The target is the carrier domain of nonribosomal peptide synthetase 5 from Aspergillus fumigatus.

Target sequence: QELENNLTDVVCECLGLEIQDVDADKSFWDLGAQSMDALKLQHLCEKRGVRVRLRDIFVSRSLLELATCAVII

Starting antibody Fv, numbered sequentially along each chain: VH: QVQLVESGGGLIQPGGSLRLSCAVSGFTLFFFDQTWVRQAPGKGLEWVSVIGFPNTTKYADSVVGRFTISRDNSKNTLYLQMNSLRAEDTAVYYCASLVIDLEEDKLRTYWGQGTLVTVSS VL: DIQMTQSPSTLSASVGDRVTITCRASQSIRTLLAWYQQKPGKAPKLLIYDADFPVSGVPSRFSGSGSGTEFTLTISSLQPDDFATYYCQQKKKNGAYTFGQGTKVDIK

Predicted complex (target, then binder):
Amino acid sequence: QELENNLTDVVCECLGLEIQDVDADKSFWDLGAQSMDALKLQHLCEKRGVRVRLRDIFVSRSLLELATCAVII
Amino acid sequence: QVQLVESGGGLIQPGGSLRLSCAVSGFTLFFFDQTWVRQAPGKGLEWVSVIGFPNTTKYADSVVGRFTISRDNSKNTLYLQMNSLRAEDTAVYYCASLVIDLEEDKLRTYWGQGTLVTVSS
Amino acid sequence: DIQMTQSPSTLSASVGDRVTITCRASQSIRTLLAWYQQKPGKAPKLLIYDADFPVSGVPSRFSGSGSGTEFTLTISSLQPDDFATYYCQQKKKNGAYTFGQGTKVDIK
């Protein structure tokens, strides 16, 4: 899905990862994020016209789940 | 209104122990990261320790093996157990927390005003 | 540990001046660098994280730049509230979160 693919690209940019290293079944935190990365992720998503809440970044168990919480602006 | 208040500082002889507390109030969500930073009189900032999400602790080389960071989420309190204190540990100790502001959907940082630890013969 | 070296140690400036502070890391930290402001007798305040992202509420005159080993904090037009000491801090995941030695910005 386009929203899921966009989120994966943003996570790669946010964490400095290659696309093949991002497993969408893993959480943002399982991929090695630190707390301040949540701000960066939210900012990068917004630049692409996608709103994600910080609470959802924290509590989502996977990037797939986080994508379901995202809102197109 | 979020407030952080450090306590437990004081005068101690080398080799002694102190336990610092950082009480957090006004907070409606769990913490991401909680940190101790110290500043010797007239000197710059020195990072001491962090206890972070999901359950990570890290220590500066200068304190590892002597200091232990912990938190009690039921009491919203961060601790720093300091053992085998040395003169170079003399500093104001600040606690800091990252929190989620639900109303504004923002990560915010909050700092206490510090507590002085003096290690002197 | 990664050493962080700030320059200059002190500078004197007038209101309205453009101020630039440099921070150098002993090894690459990518963009994992924060800038803090501290006034005498007060706790530090986070200004910039991840090299160039300002924290909400930070005036637009503050900006950060750099990657790898060399980083810059710029105040485009110094204001009276900006006289303070500024610290960089590296936050590379595998190590201590070391601070630079600080840069004091004094009124001329």

The structures and binding effects reported here, however plausible, are computed and not measured.

Per the model, heavy-chain D105E/light-chain F53Y moves binding upward from the starting design. In CDR-H3, the longer E105 keeps hydrogen bonds to target Q42 and the L54 backbone, while heavy-chain I100 and L102 gain hydrophobic contacts. In CDR-L2, Y53 keeps target H43 but leaves K40. Neither swap can be credited alone, and the pair becomes the baseline, the best design so far.

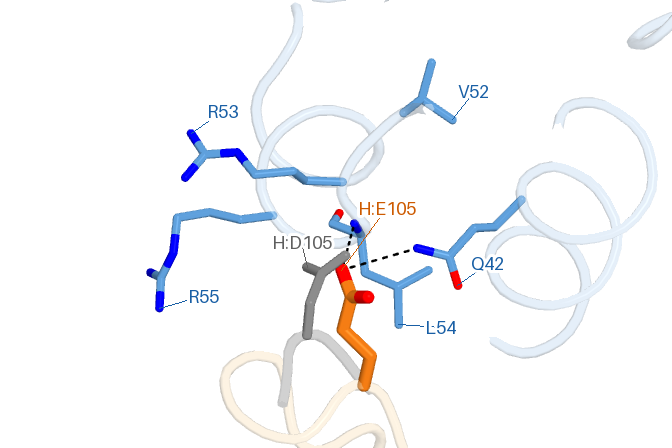
Heavy-chain D105E near target Q42, R53 and L54, with the old side chain gray, the new one orange and target residues blue. Each close-up shows one of several predicted models, with close polar atoms joined by dashes; the text follows the consensus of the predictions, so the two can differ.

It would seem that heavy-chain P54L/light-chain Y53F leaves predicted affinity lower than the baseline's. The new residues meet the same target partners, W29 and H43, but light-chain R30 loses its hydrogen bonds to the target backbone at E13 and C14. The local contacts do not explain the decline.

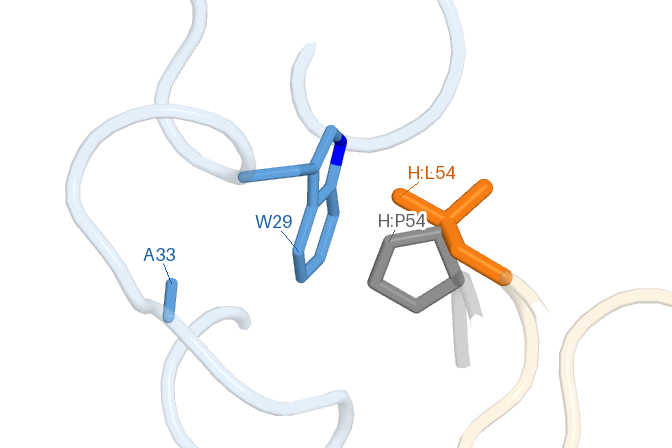
Heavy-chain P54L beside target W29 and A33.

Given heavy-chain F32Y/F53P, the variant is expected to fall far short of the baseline. Previously, F32 in CDR-H1 grazed target S35, and F53 in CDR-H2 lay against the aromatic target residues W29 and F58. The variant cannot be placed reliably, so no new contacts can be read.

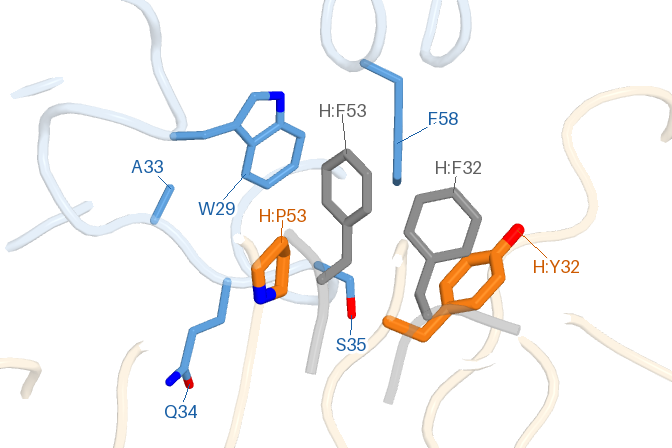
Heavy-chain F32Y/F53P with target W29, S35 and F58.

Predicted affinity after heavy-chain I100V/light-chain Y97K is reduced. V100 still meets target S35, L39 and F58, though with less bulk. In CDR-L3, lysine gives up the tyrosine's hydrogen bond to target Q34 and finds no lasting partner. Either swap may be responsible.

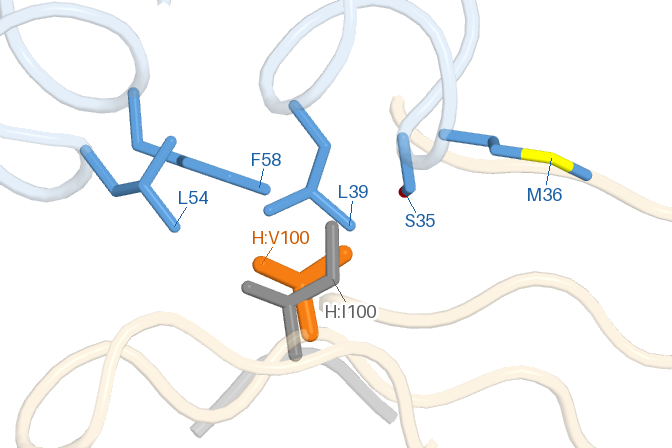
Heavy-chain I100V among target S35, L39 and F58.

For light-chain K91Y, the predicted binding outlook is positive. This CDR-L3 lysine had no stable contact, whereas tyrosine brushes target M36 and D37. The pose shifts: heavy-chain D33 gains hydrogen bonds to target Q34 and the S35 backbone, while heavy-chain E105 loses those to Q42 and L54. The benefit probably comes from this reseating, and the swap joins the baseline.

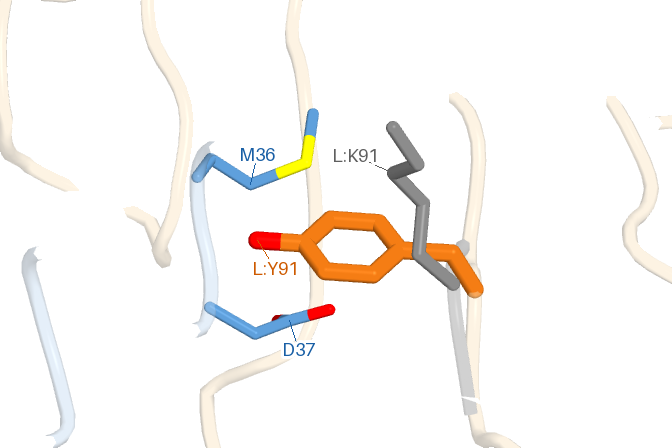
Light-chain K91Y near target M36 and D37, with the old binder laid onto the new pose.

With heavy-chain T56R/light-chain Y49S in place, modelled binding is much weaker than the baseline's. R56 in CDR-H2 loses threonine's faint contact with target W29 and D30. Serine at framework position 49 no longer covers target M36 as the ring did, plausibly at a cost. Heavy-chain D33 also loses its bond to target Q34.

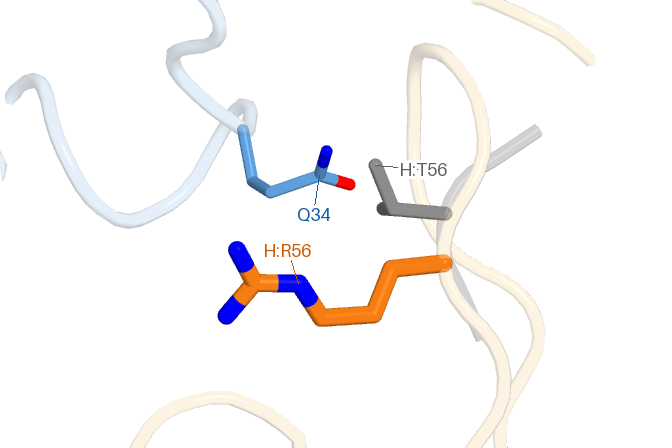
Heavy-chain T56R and target Q34, with the old binder laid onto the new pose.

Per the model, heavy-chain F53P alone moves binding neither up nor down. Proline keeps target W29 and gives up F58, so an aromatic ring seems dispensable on this baseline. The swap is not carried forward.

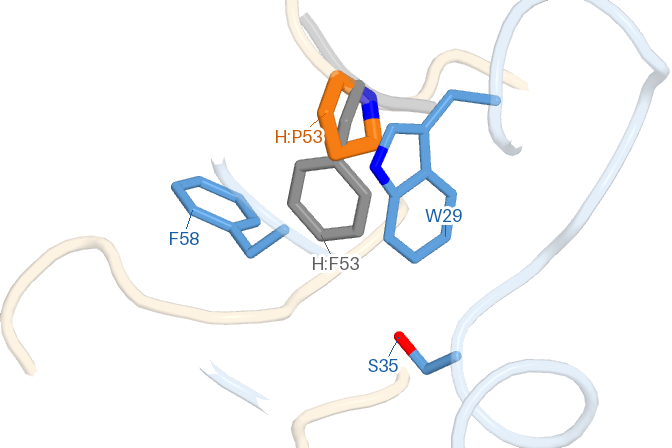
Heavy-chain F53P with target W29, S35 and F58.

It would seem that heavy-chain D33Q/light-chain Y49F leaves computed affinity far lower. In CDR-H1, aspartate's hydrogen bonds to target Q34 and S35 give way to a glancing contact from the longer, neutral glutamine. F49 still covers target M36 and adds L39, making position 33 the likelier cause.

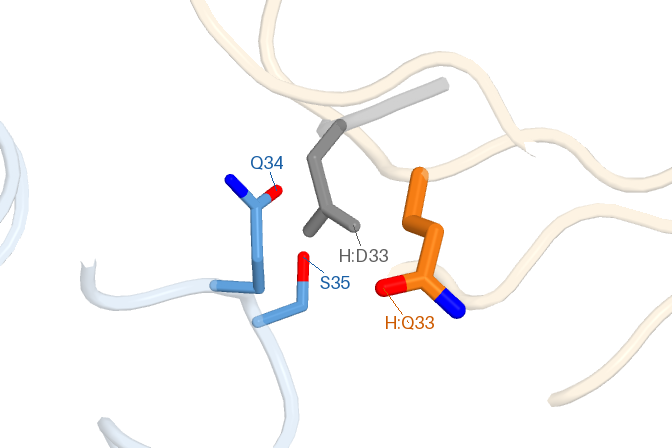
Heavy-chain D33Q beside target Q34 and S35.

Given light-chain K93F, the variant is expected to fall short of the baseline. This CDR-L3 lysine rests against target L15 and G32, hydrogen-bonds to Q34 and forms a salt bridge with D37. Phenylalanine, which cannot pair with an acid, only skims Q34. The pose shifts, and heavy-chain D33 loses hydrogen bonds too.

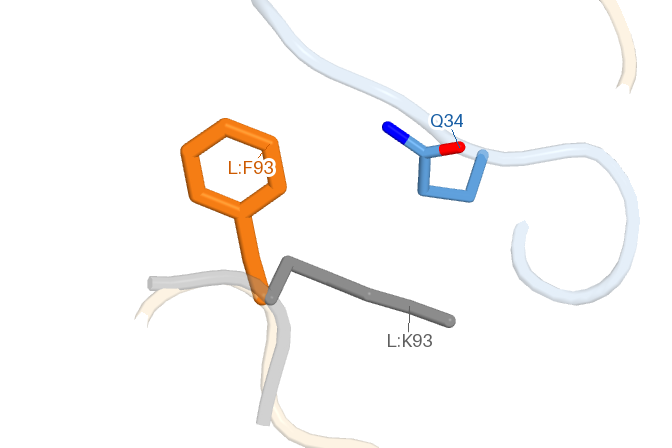
Light-chain K93F near target Q34, with the old binder laid onto the new pose.

Predicted affinity after heavy-chain F32Y/D33G is sharply reduced. Y32 stays peripheral, grazing target S35 and F58. Glycine has no side chain to replace aspartate's hydrogen bonds to target Q34 and S35, which probably accounts for much of the loss.

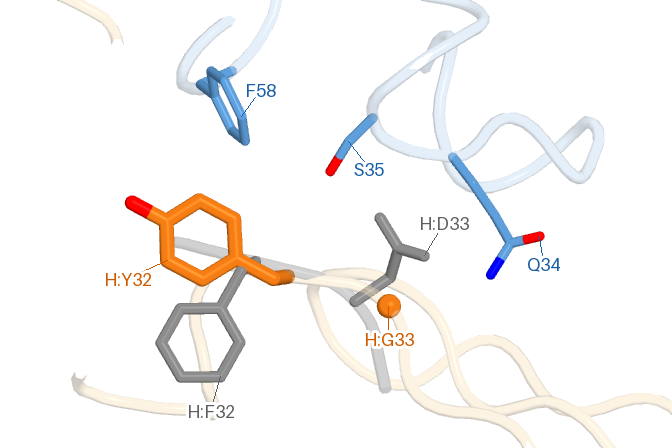
Heavy-chain F32Y/D33G with target Q34, S35 and F58.

For heavy-chain F32Y/P54N, the modelled binding outlook is positive. Position 32 only brushes target S35, before and after. In CDR-H2, P54 had no lasting contact on this baseline, while asparagine lies against target W29 and hydrogen-bonds to D30. That bond is the likelier source of the gain, though it is not isolated. Both swaps enter the baseline.

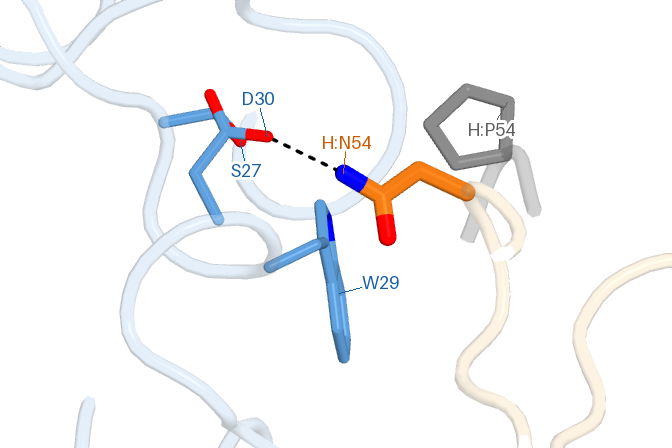
Heavy-chain P54N beside target S27, W29 and D30.

With heavy-chain D33E in place, predicted binding is much weaker than the baseline's. Glutamate keeps the charge and the bonds to target S35 but loses the hydrogen bond to Q34, and heavy-chain V50 also parts from Q34. The site appears to need aspartate's short reach, with charge alone being insufficient.

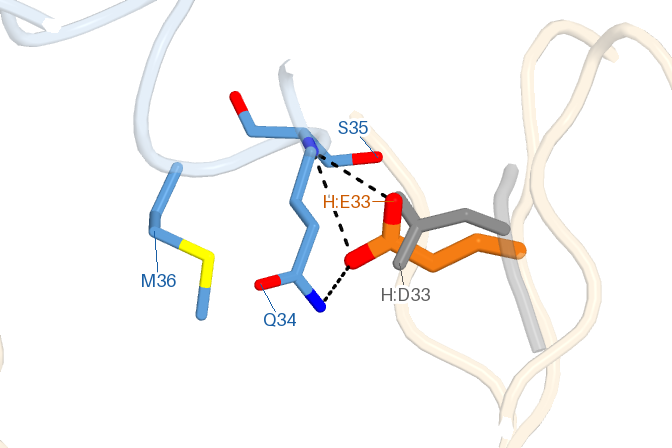
Heavy-chain D33E with target Q34, S35 and M36.

Per the model, light-chain K93F on the updated baseline moves binding downward. The ring settles against target G32 and A33 but forfeits the D37 salt bridge and a backbone hydrogen bond with L15. Nonpolar contact seems a poor substitute for these.

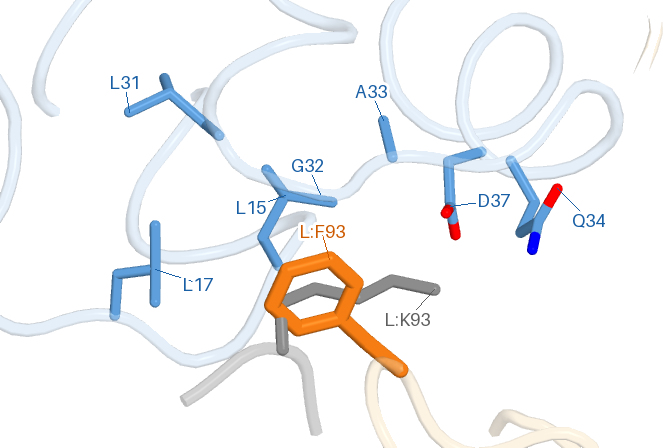
Light-chain K93F among target L15, G32, A33 and D37.

It would seem that heavy-chain G52F/light-chain K93F leaves predicted affinity lower. In CDR-H2, F52 adds a faint contact with target Q34 where glycine had none. F93 meets target G32 and Q34 but cannot pair with D37. The pose shifts and heavy-chain D33 loses its hold on Q34, as happens with K93F alone.

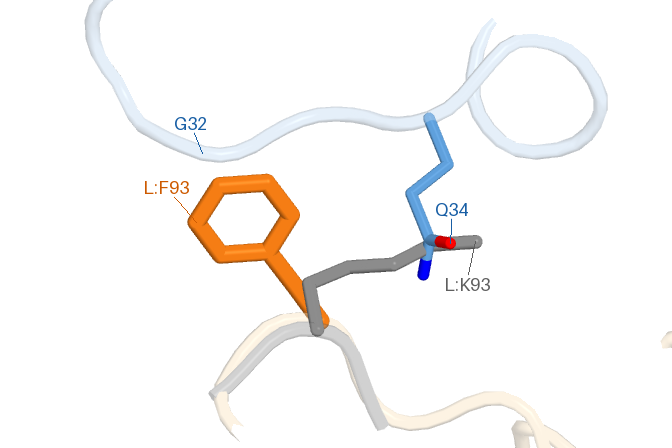
Light-chain K93F near target G32 and Q34, with the old binder laid onto the new pose.

Given heavy-chain L98N, the variant is expected to surpass the baseline. This CDR-H3 residue keeps its backbone hydrogen bond to target S35 and sheds leucine's contact with M36. A polar side chain may sit better beside target Q34 and S35, but no new contact explains the gain. The swap is carried forward.

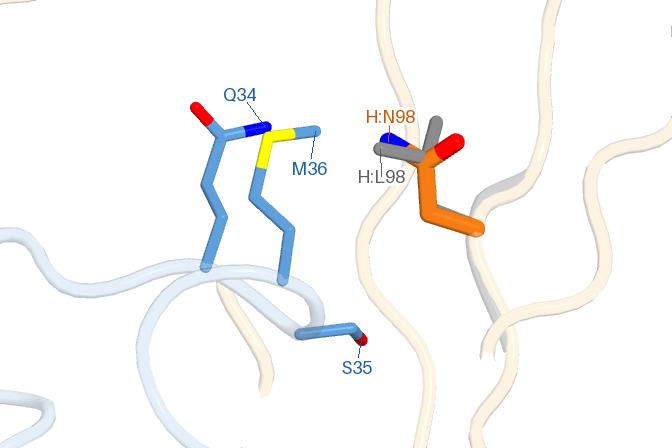
Heavy-chain L98N beside target Q34, S35 and M36.

Computed affinity after heavy-chain G52F/I100V is reduced. F52 now presses on target Q34, and V100 keeps isoleucine's partners. Heavy-chain D33 and V50 lose interactions with Q34, and heavy-chain N98 loses its bond to S35. The ring may crowd this polar cluster, although valine could contribute.

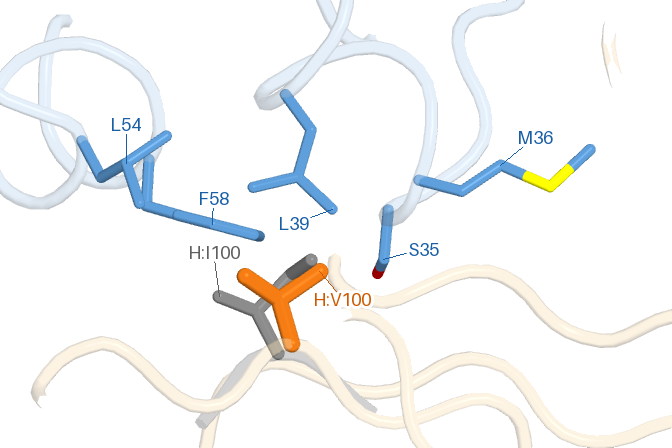
Heavy-chain I100V among target S35, L39 and F58.

The best design overall carries heavy-chain F32Y/P54N/L98N/D105E and light-chain F53Y/K91Y. It is predicted to bind far better than the start, with a confidently modelled interface.

Final sequences: VH: QVQLVESGGGLIQPGGSLRLSCAVSGFTLFFYDQTWVRQAPGKGLEWVSVIGFNNTTKYADSVVGRFTISRDNSKNTLYLQMNSLRAEDTAVYYCASNVIDLEEEKLRTYWGQGTLVTVSS VL: DIQMTQSPSTLSASVGDRVTITCRASQSIRTLLAWYQQKPGKAPKLLIYDADYPVSGVPSRFSGSGSGTEFTLTISSLQPDDFATYYCQQYKKNGAYTFGQGTKVDIK

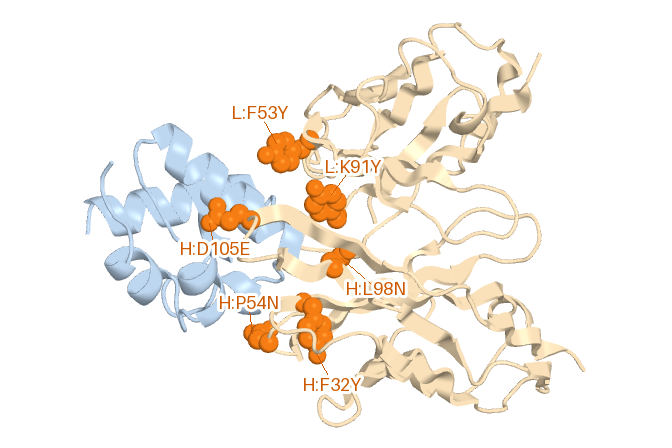
The final complex, with the target pale blue, the binder pale orange and side chains that differ from the start as orange spheres.

The predictions favor a precise polar fit around target Q34 and S35, where a loop enters a helix. That means a short aspartate at heavy-chain 33, supported by asparagine at heavy-chain 98 and tyrosine at light-chain 97. Charged target residues are matched by opposite charges: D37 by light-chain K93, E18 by light-chain R30 and K40 by light-chain D50. Target D30 takes a hydrogen bond from heavy-chain N54.

Around these bonds, the predictions favor nonpolar cover, with light-chain Y49 and Y91 on target M36, heavy-chain I100 on L39 and F58, and phenylalanine or proline at heavy-chain 53 on W29. They argue against lengthening or removing the heavy-chain D33 side chain and against replacing light-chain K93 with an aromatic ring. Less certainly, since these swaps came only in pairs, they disfavor bulk at heavy-chain 52 and smaller residues at heavy-chain 100 or light-chain 49.